# A Nanobody Against Holo-[acyl-carrier-protein] Synthase

The target site on bacterial holo-[acyl-carrier-protein] synthase mixes aromatic and aliphatic side chains with acidic and basic ones, spread over helices, strands and a loop. A binder must cover the nonpolar surface while compensating the polar groups it strips of water. All structures and binding effects here are inferred by computation, not observed.

Target sequence: MLGCDIIEIERIEKSILKFGDNFLKHILSDNEIVLYNKRGKKAEFAAGRFAAKEAVSKALGTGIGIDYRFTDIEILPNEHGKPYVYLKSQKKENIEISISHSRMNAVAVCIIKEAE

Starting nanobody: DVQLVESGGGLVQPGGSLRLSCAASGRTFSDSAMGWFRQAPGKEREFVVAISWSGRTLDAVSLEGRFTISRDNAKNTVYLQINSLRPEDTAVYYCASRDFDVSSSRGFRDLAFYWGQGTLVTVSS

Predicted starting complex, target first:
């Protein structure tokens, strides 16, 4: 199953400026807010996570985890920087995510593999 | 500032239909998602359905397809057609939006920041 999303970083930046922490808390989990702060509070980080969670949501569809909140989808790196997807704090190794940025946009692609 | 104005609510009999409208003013919403929430007496506000800028429906599975959303981007207006009305559909219906597009129901549900005043739908036998 595939999901993908793209977002203009500037739109996320404007929302952060307008709504502050309230906006961030609707996109980022507590663990992701810690990482956001460590990486200099960059709008492109928040935009990348937004795009990634949209991509995961589209790949999951309307069945799996329909009651999960946006922040229940977490994208956290391992010690080598590879992002892993967590759903309600459970690591989902069958969900692959890739996030890329340009100067103006963030894009994410999600693949949900069948369990082996 | 953005203003969302709902209309079309009223009293209907079970099995009837209503069409709600939400007109946006202030900013053009042609590149943002718009949608509907509702709040029944004594209950928390719940997500009903949304539509992306491109016209893709983002719905709550529990509504069994009785709710159909559409949009007219030239008029910055979104419509909610409610069919086969039941007494449990009695609620205040709120229009909601953001100033950018979202492409999942989860994204819309958790990130809607502009709200209308609401329009009352009453379904009584």
């Amino acid at each position: 199953m595939l999901g993908c999303d793209i977002i203009e970083i500037e739109r996320i930046e404007k929302s952060i400026l307008k709504f502050g922490d309230n906006f961030l808390k609707h996109i980022l989990s507590d663990n992701e807010i810690v990482l956001y702060n460590k990486r200099g509070k960059k709008a492109e980080f928040a935009a990348g996570r937004f795009a990634a969670k949209e991509a995961v949501s589209k790949a999951l569809g309307t069945g799996i985890g329909i009651d999960y909140r946006f922040t229940d989808i977490e994208i956290l790196p391992n010690e080598h920087g590879k992002p892993y997807v967590y759903l309600k704090s459970q690591k989902k190794e069958n969900i692959e995510i890739s996030i890329s940025h340009s100067r103006m946009n963030a894009v994410a692609v999600c693949i949900i593999k069948e369990a082996e | 500032d953005v203003q969302l104005v709902e209309s079309g609510g009223g009293l209907v009999q079970p099995g009837g239909s209503l069409r709600l409208s939400c007109a946006a003013s202030g900013r053009t919403f042609s590149d943002s998602a718009m949608g509907w929430f509702r709040q029944a007496p004594g209950k928390e506000r719940e997500f009903v359905v949304a539509i992306s800028w491109s016209g893709r429906t983002l719905d709550a599975v529990s509504l069994e397809g009785r709710f159909t959303i559409s949009r007219d981007n030239a008029k910055n207006t979104v419509y909610l057609q409610i069919n086969s009305l039941r007494p449990e559909d009695t609620a205040v219906y709120y229009c909601a939006s953001r100033d950018f597009d979202v492409s999942s129901s989860r994204g819309f549900r958790d990130l809607a920041f502009y709200w209308g005043q609401g329009t009352l739908v009453t379904v009584s036998s």

Numbering is sequential along each chain, not by an antibody scheme. Each design mutates the current lead, initially the starting nanobody.

## Design 1: S104D

Ser104, in the binder's CDR3 loop, hydrogen-bonds to target Glu54 through both backbone and side chain. The predicted consequence of S104D is greatly weakened binding. No reliable pose emerges. Aspartate probably replaces a hydrogen-bond donor with a charge that repels the glutamate.

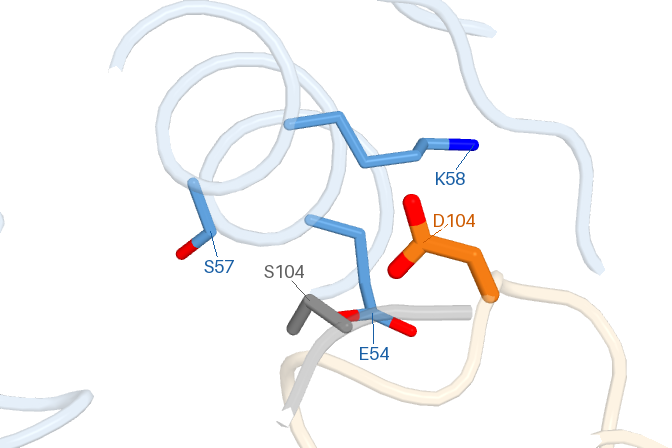
S104D overlaid on the lead's pose, with the old side chain gray, the new one orange, and target Glu54, Ser57 and Lys58 blue. Throughout, dashed lines are the polar contacts of just the one model drawn; only those that persist from model to model count as bonds in the text.

## Design 2: L111F

Here L111F is examined, at a CDR3 leucine resting against target His26, Ile27 and Phe50. Predicted binding is diminished. The phenylalanine keeps these partners and adds Phe70, but binder Arg98 loses target Ser15 and Phe23. The larger ring may disturb the seating of the loop.

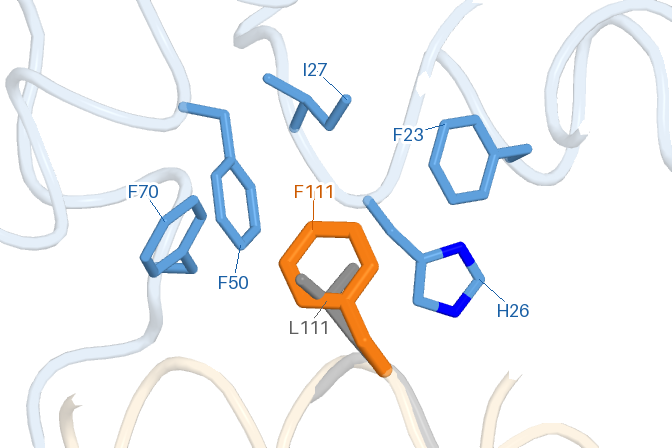
L111F with target His26, Ile27, Phe50 and Phe70.

## Design 3: V102R

Val102 of CDR3 lies against target Phe50. Scoring V102R suggests far poorer binding. The complex cannot be modelled with confidence; a long, charged side chain plausibly suits this nonpolar contact badly.

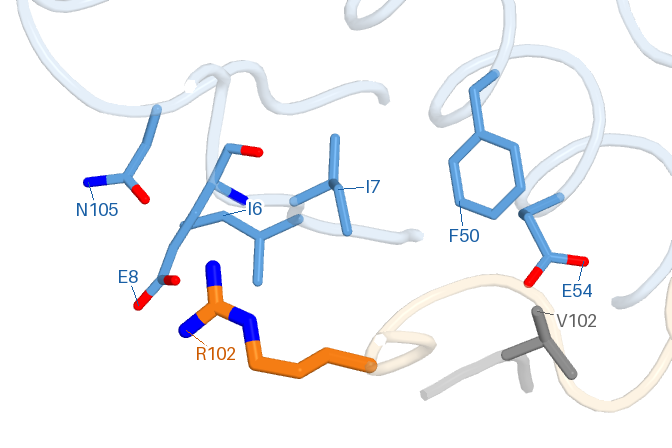
V102R superimposed on the lead's pose, near target Ile7, Phe50 and Glu54.

## Design 4: D99P

The backbone of CDR3 Asp99 hydrogen-bonds to target Arg11. D99P is predicted to weaken binding. Proline only grazes Arg11, Ser15 and Phe19, and binder Val102 leaves target Phe50. Although binder Arg98 gains a salt bridge to target Glu54, the ring probably distorts a useful backbone arrangement.

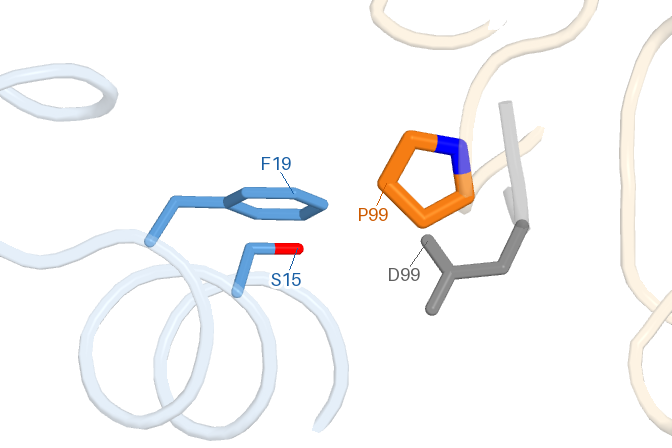
D99P beside target Ser15 and Phe19.

## Design 5: G107P

G107P alters a CDR3 glycine that lightly brushes target Glu54 and Phe70. Computed binding is sharply diminished, and no dependable pose is found. Glycine permits backbone angles that proline forbids, and the loop may need them.

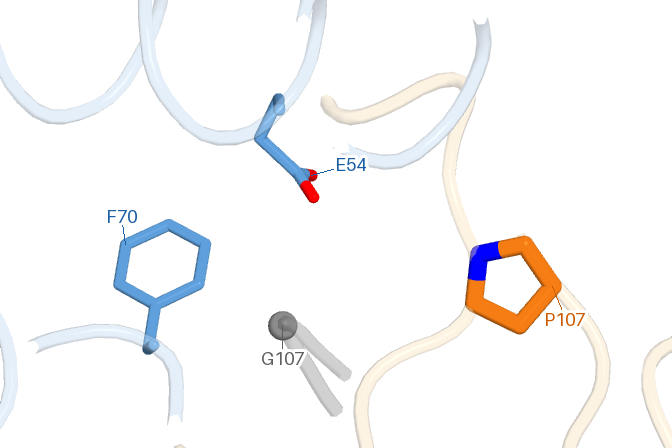
G107P placed on the lead's pose, with target Glu54 and Phe70.

## Design 6: G107K

G107K gives the same glycine, near target Glu54 and Phe70, a flexible, positively charged side chain. Scoring suggests much poorer binding. With no trustworthy pose, the cause is uncertain, but the nearby glutamate does not appear to compensate for the added bulk.

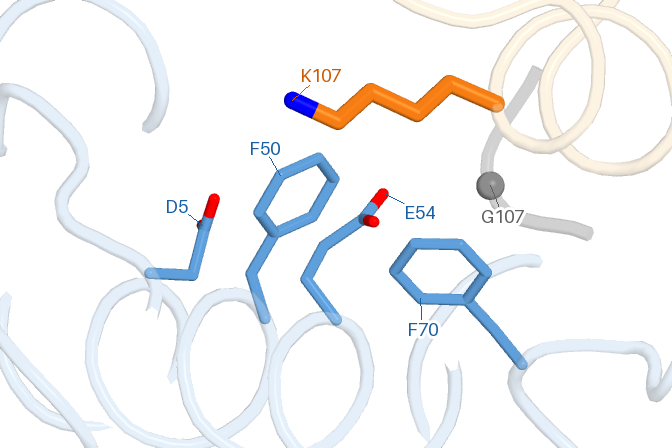
G107K with target Asp5, Phe50, Glu54 and Phe70.

## Design 7: G107R

G107R puts a broad guanidinium group where glycine skims target Glu54 and Phe70. The predicted consequence is severely weakened binding. Again the pose is unresolved, consistent with limited room or a need for glycine's flexibility.

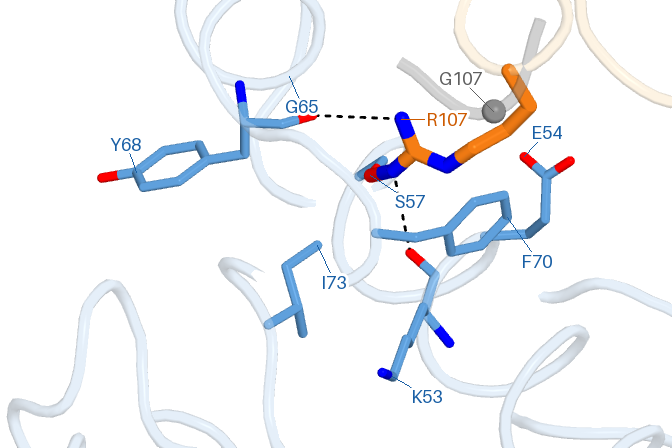
G107R with target Glu54, Ser57, Tyr68 and Phe70.

## Design 8: G107F

Here G107F is examined, setting an uncharged ring at the glycine beside target Glu54 and Phe70. Predicted binding is diminished, though less than with the other replacements. Phe107 contacts target Ser57, Tyr68, Arg69, Phe70 and Ile73, while binder Ser103 and Arg98 lose hydrogen bonds to target Asp5 and Ser15, respectively. The new packing may only partly repay the cost of giving up glycine.

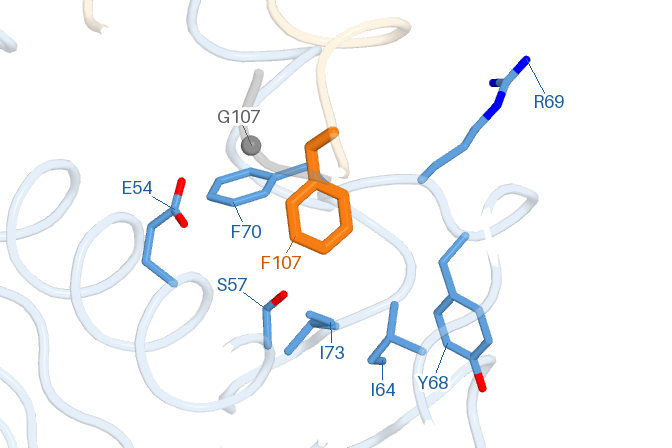
G107F among target Ser57, Tyr68, Arg69, Phe70 and Ile73.

## Design 9: D31Y

Asp31, in CDR1, forms a salt bridge with target Arg11. Scoring D31Y suggests essentially unchanged binding. Tyrosine lies against the arginine and hydrogen-bonds to it through the backbone, perhaps offsetting the lost charge pair. The mutation is not carried forward.

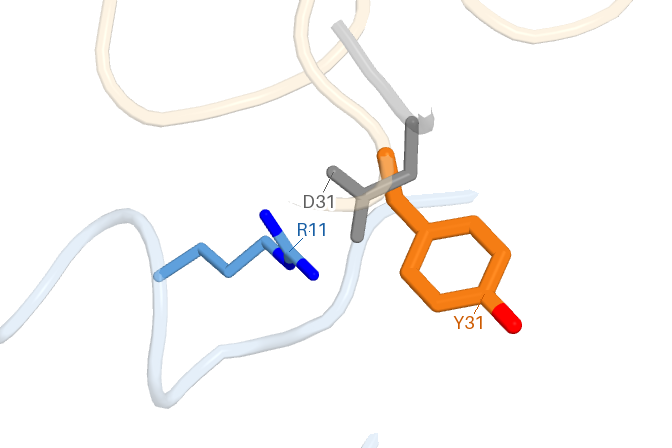
D31Y beside target Arg11.

## Design 10: F100I

Phe100 of CDR3 sits among target Ile7, Arg11, Ile12, Phe23 and Phe50. The predicted consequence of F100I is strengthened binding, and this design becomes the current lead.

Isoleucine retains only Phe23 and Phe50. Elsewhere, binder Leu111 reaches target Phe23 and binder Asp1 pairs with target Lys18, while binder Val102 loses target Phe50. The contacts do not clearly explain the gain; a smaller hydrophobic side chain may let the loop settle more comfortably.

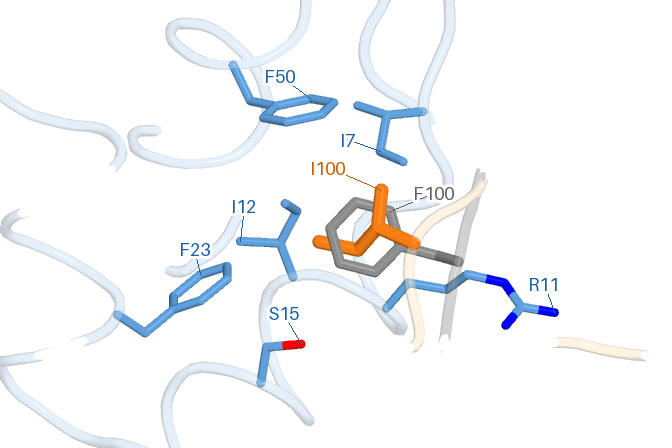
F100I with target Ile7, Arg11, Ile12, Phe23 and Phe50.

## Design 11: D31N

D31N removes the charge from the CDR1 aspartate paired with target Arg11. Modelled binding is diminished. Asparagine touches the arginine and forms a backbone hydrogen bond, as tyrosine does on the earlier lead. Its small amide may lack the surface to make up for the salt bridge.

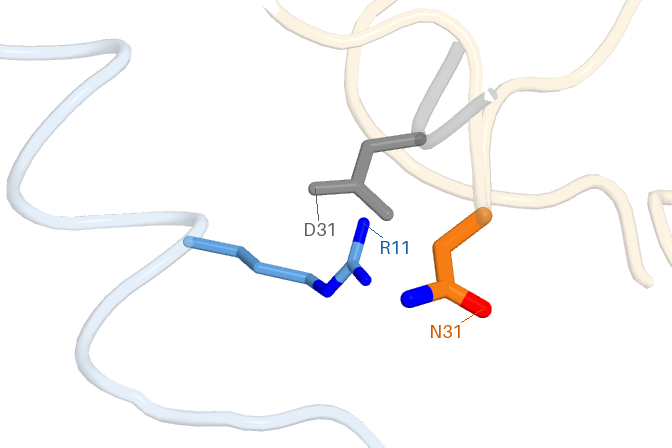
D31N beside target Arg11.

## Design 12: R98P

In the current lead, Arg98 near the start of CDR3 forms a salt bridge with target Glu54. Scoring R98P suggests better binding, and the mutation joins F100I in the lead.

Proline makes only glancing contact with target Ser15, but the pose shifts. Binder Ile100 trades target Phe23 for Ile7 and Arg11, and binder Val102 regains target Phe50. The benefit is probably indirect, with proline restraining the loop in a favorable shape.

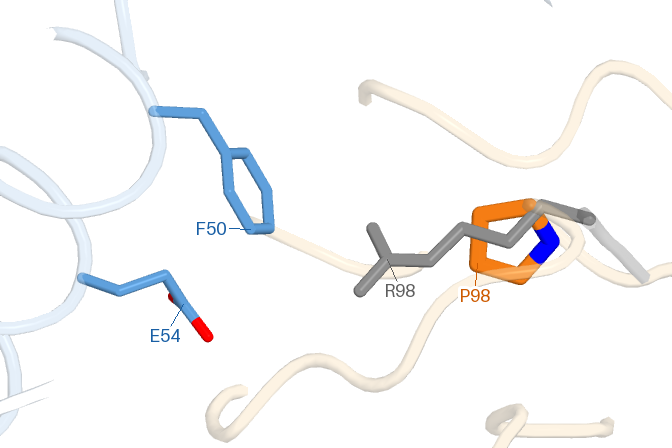
R98P with target Phe50 and Glu54.

## Design 13: R106Y

Arg106 of CDR3 now lies along target Asp67, Tyr68 and Arg69, close to the last residue's positive charge. R106Y is predicted to strengthen binding and is added to the lead.

Tyrosine hydrogen-bonds to target Ser57 and nestles against Ile64, Tyr68, Phe70 and Ile73. Binder Arg109 exchanges a salt bridge with target Asp67 for a hydrogen bond to the Ile66 backbone. The phenol likely relieves repulsion while matching a nonpolar pocket with a polar edge.

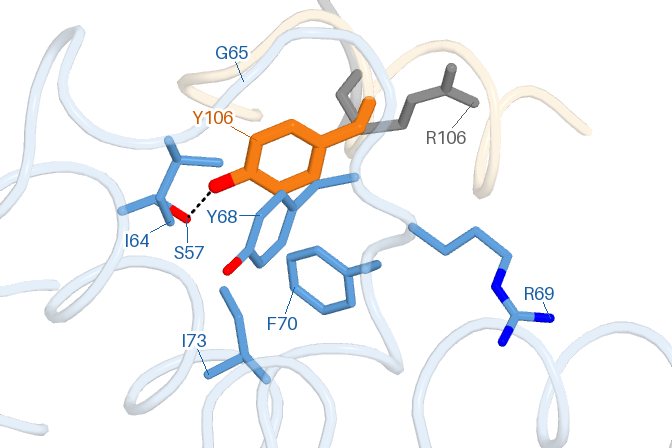
R106Y among target Ser57, Ile64, Tyr68, Arg69, Phe70 and Ile73.

## Design 14: Y114D

Here Y114D is examined, at a CDR3 tyrosine covering target Lys18 and Phe19. Predicted binding is greatly diminished. Aspartate forms a salt bridge with Lys18 but abandons Phe19, and binder Tyr106 loses its bond to target Ser57. A probably exposed ion pair seems a poor substitute for aromatic packing.

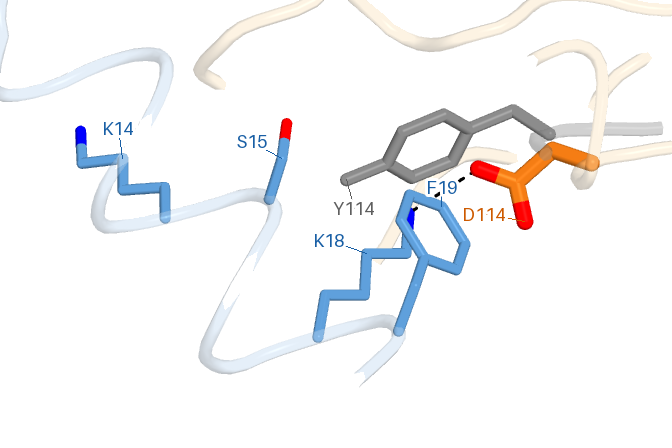
Y114D near target Lys18 and Phe19.

## Design 15: D110Q

Asp110 of CDR3 contacts target Arg69 and Phe70 and hydrogen-bonds to the Phe70 backbone. Scoring D110Q suggests poorer binding. Glutamine keeps the hydrogen bond and the Arg69 contact but no longer packs against Phe70, and binder Tyr106 loses target Ser57 and Phe70. The shorter, negative aspartate may fit better beside the arginine.

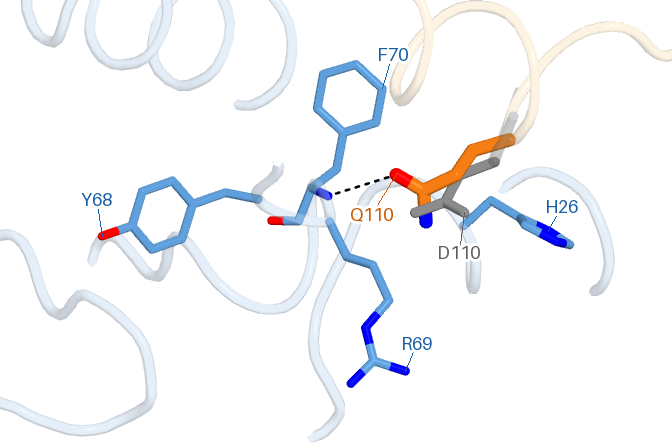
D110Q with target Tyr68, Arg69 and Phe70.

## The resulting nanobody

The best design carries R98P+F100I+R106Y. It is predicted to bind far better than the starting nanobody, with a confidently modelled interface.

Final sequence: DVQLVESGGGLVQPGGSLRLSCAASGRTFSDSAMGWFRQAPGKEREFVVAISWSGRTLDAVSLEGRFTISRDNAKNTVYLQINSLRPEDTAVYYCASPDIDVSSSYGFRDLAFYWGQGTLVTVSS

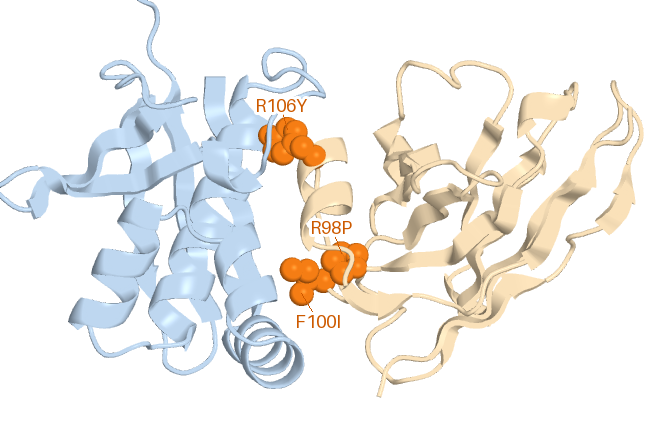
The final complex, with the target pale blue, the binder pale orange and the mutated side chains as orange spheres.

## What the target wants

The predictions favor an interface carried mainly by CDR3. Moderately sized aliphatic side chains at binder positions 100, 102 and 111 cover target Phe50 and its surroundings. Aromatic rings suit other patches: binder Tyr106 fits between target Ser57 and the loop around Tyr68, while binder Phe113 (untested) and Tyr114 meet the helix bearing target Phe19.

Among the polar contacts, the models favor serine at binder position 104 near target Glu54, aspartate at 110 beside target Arg69, and aspartate at 31 against target Arg11, where tyrosine is also tolerated. For loop shape, they prefer proline at 98 and glycine at 107.

The predictions disfavor proline at 99, arginine at 102, aspartate at 104 or 114, larger rings at 100 or 111, and every tested replacement of Gly107. An added contact or salt bridge seems to help only when the rest of the loop stays well seated.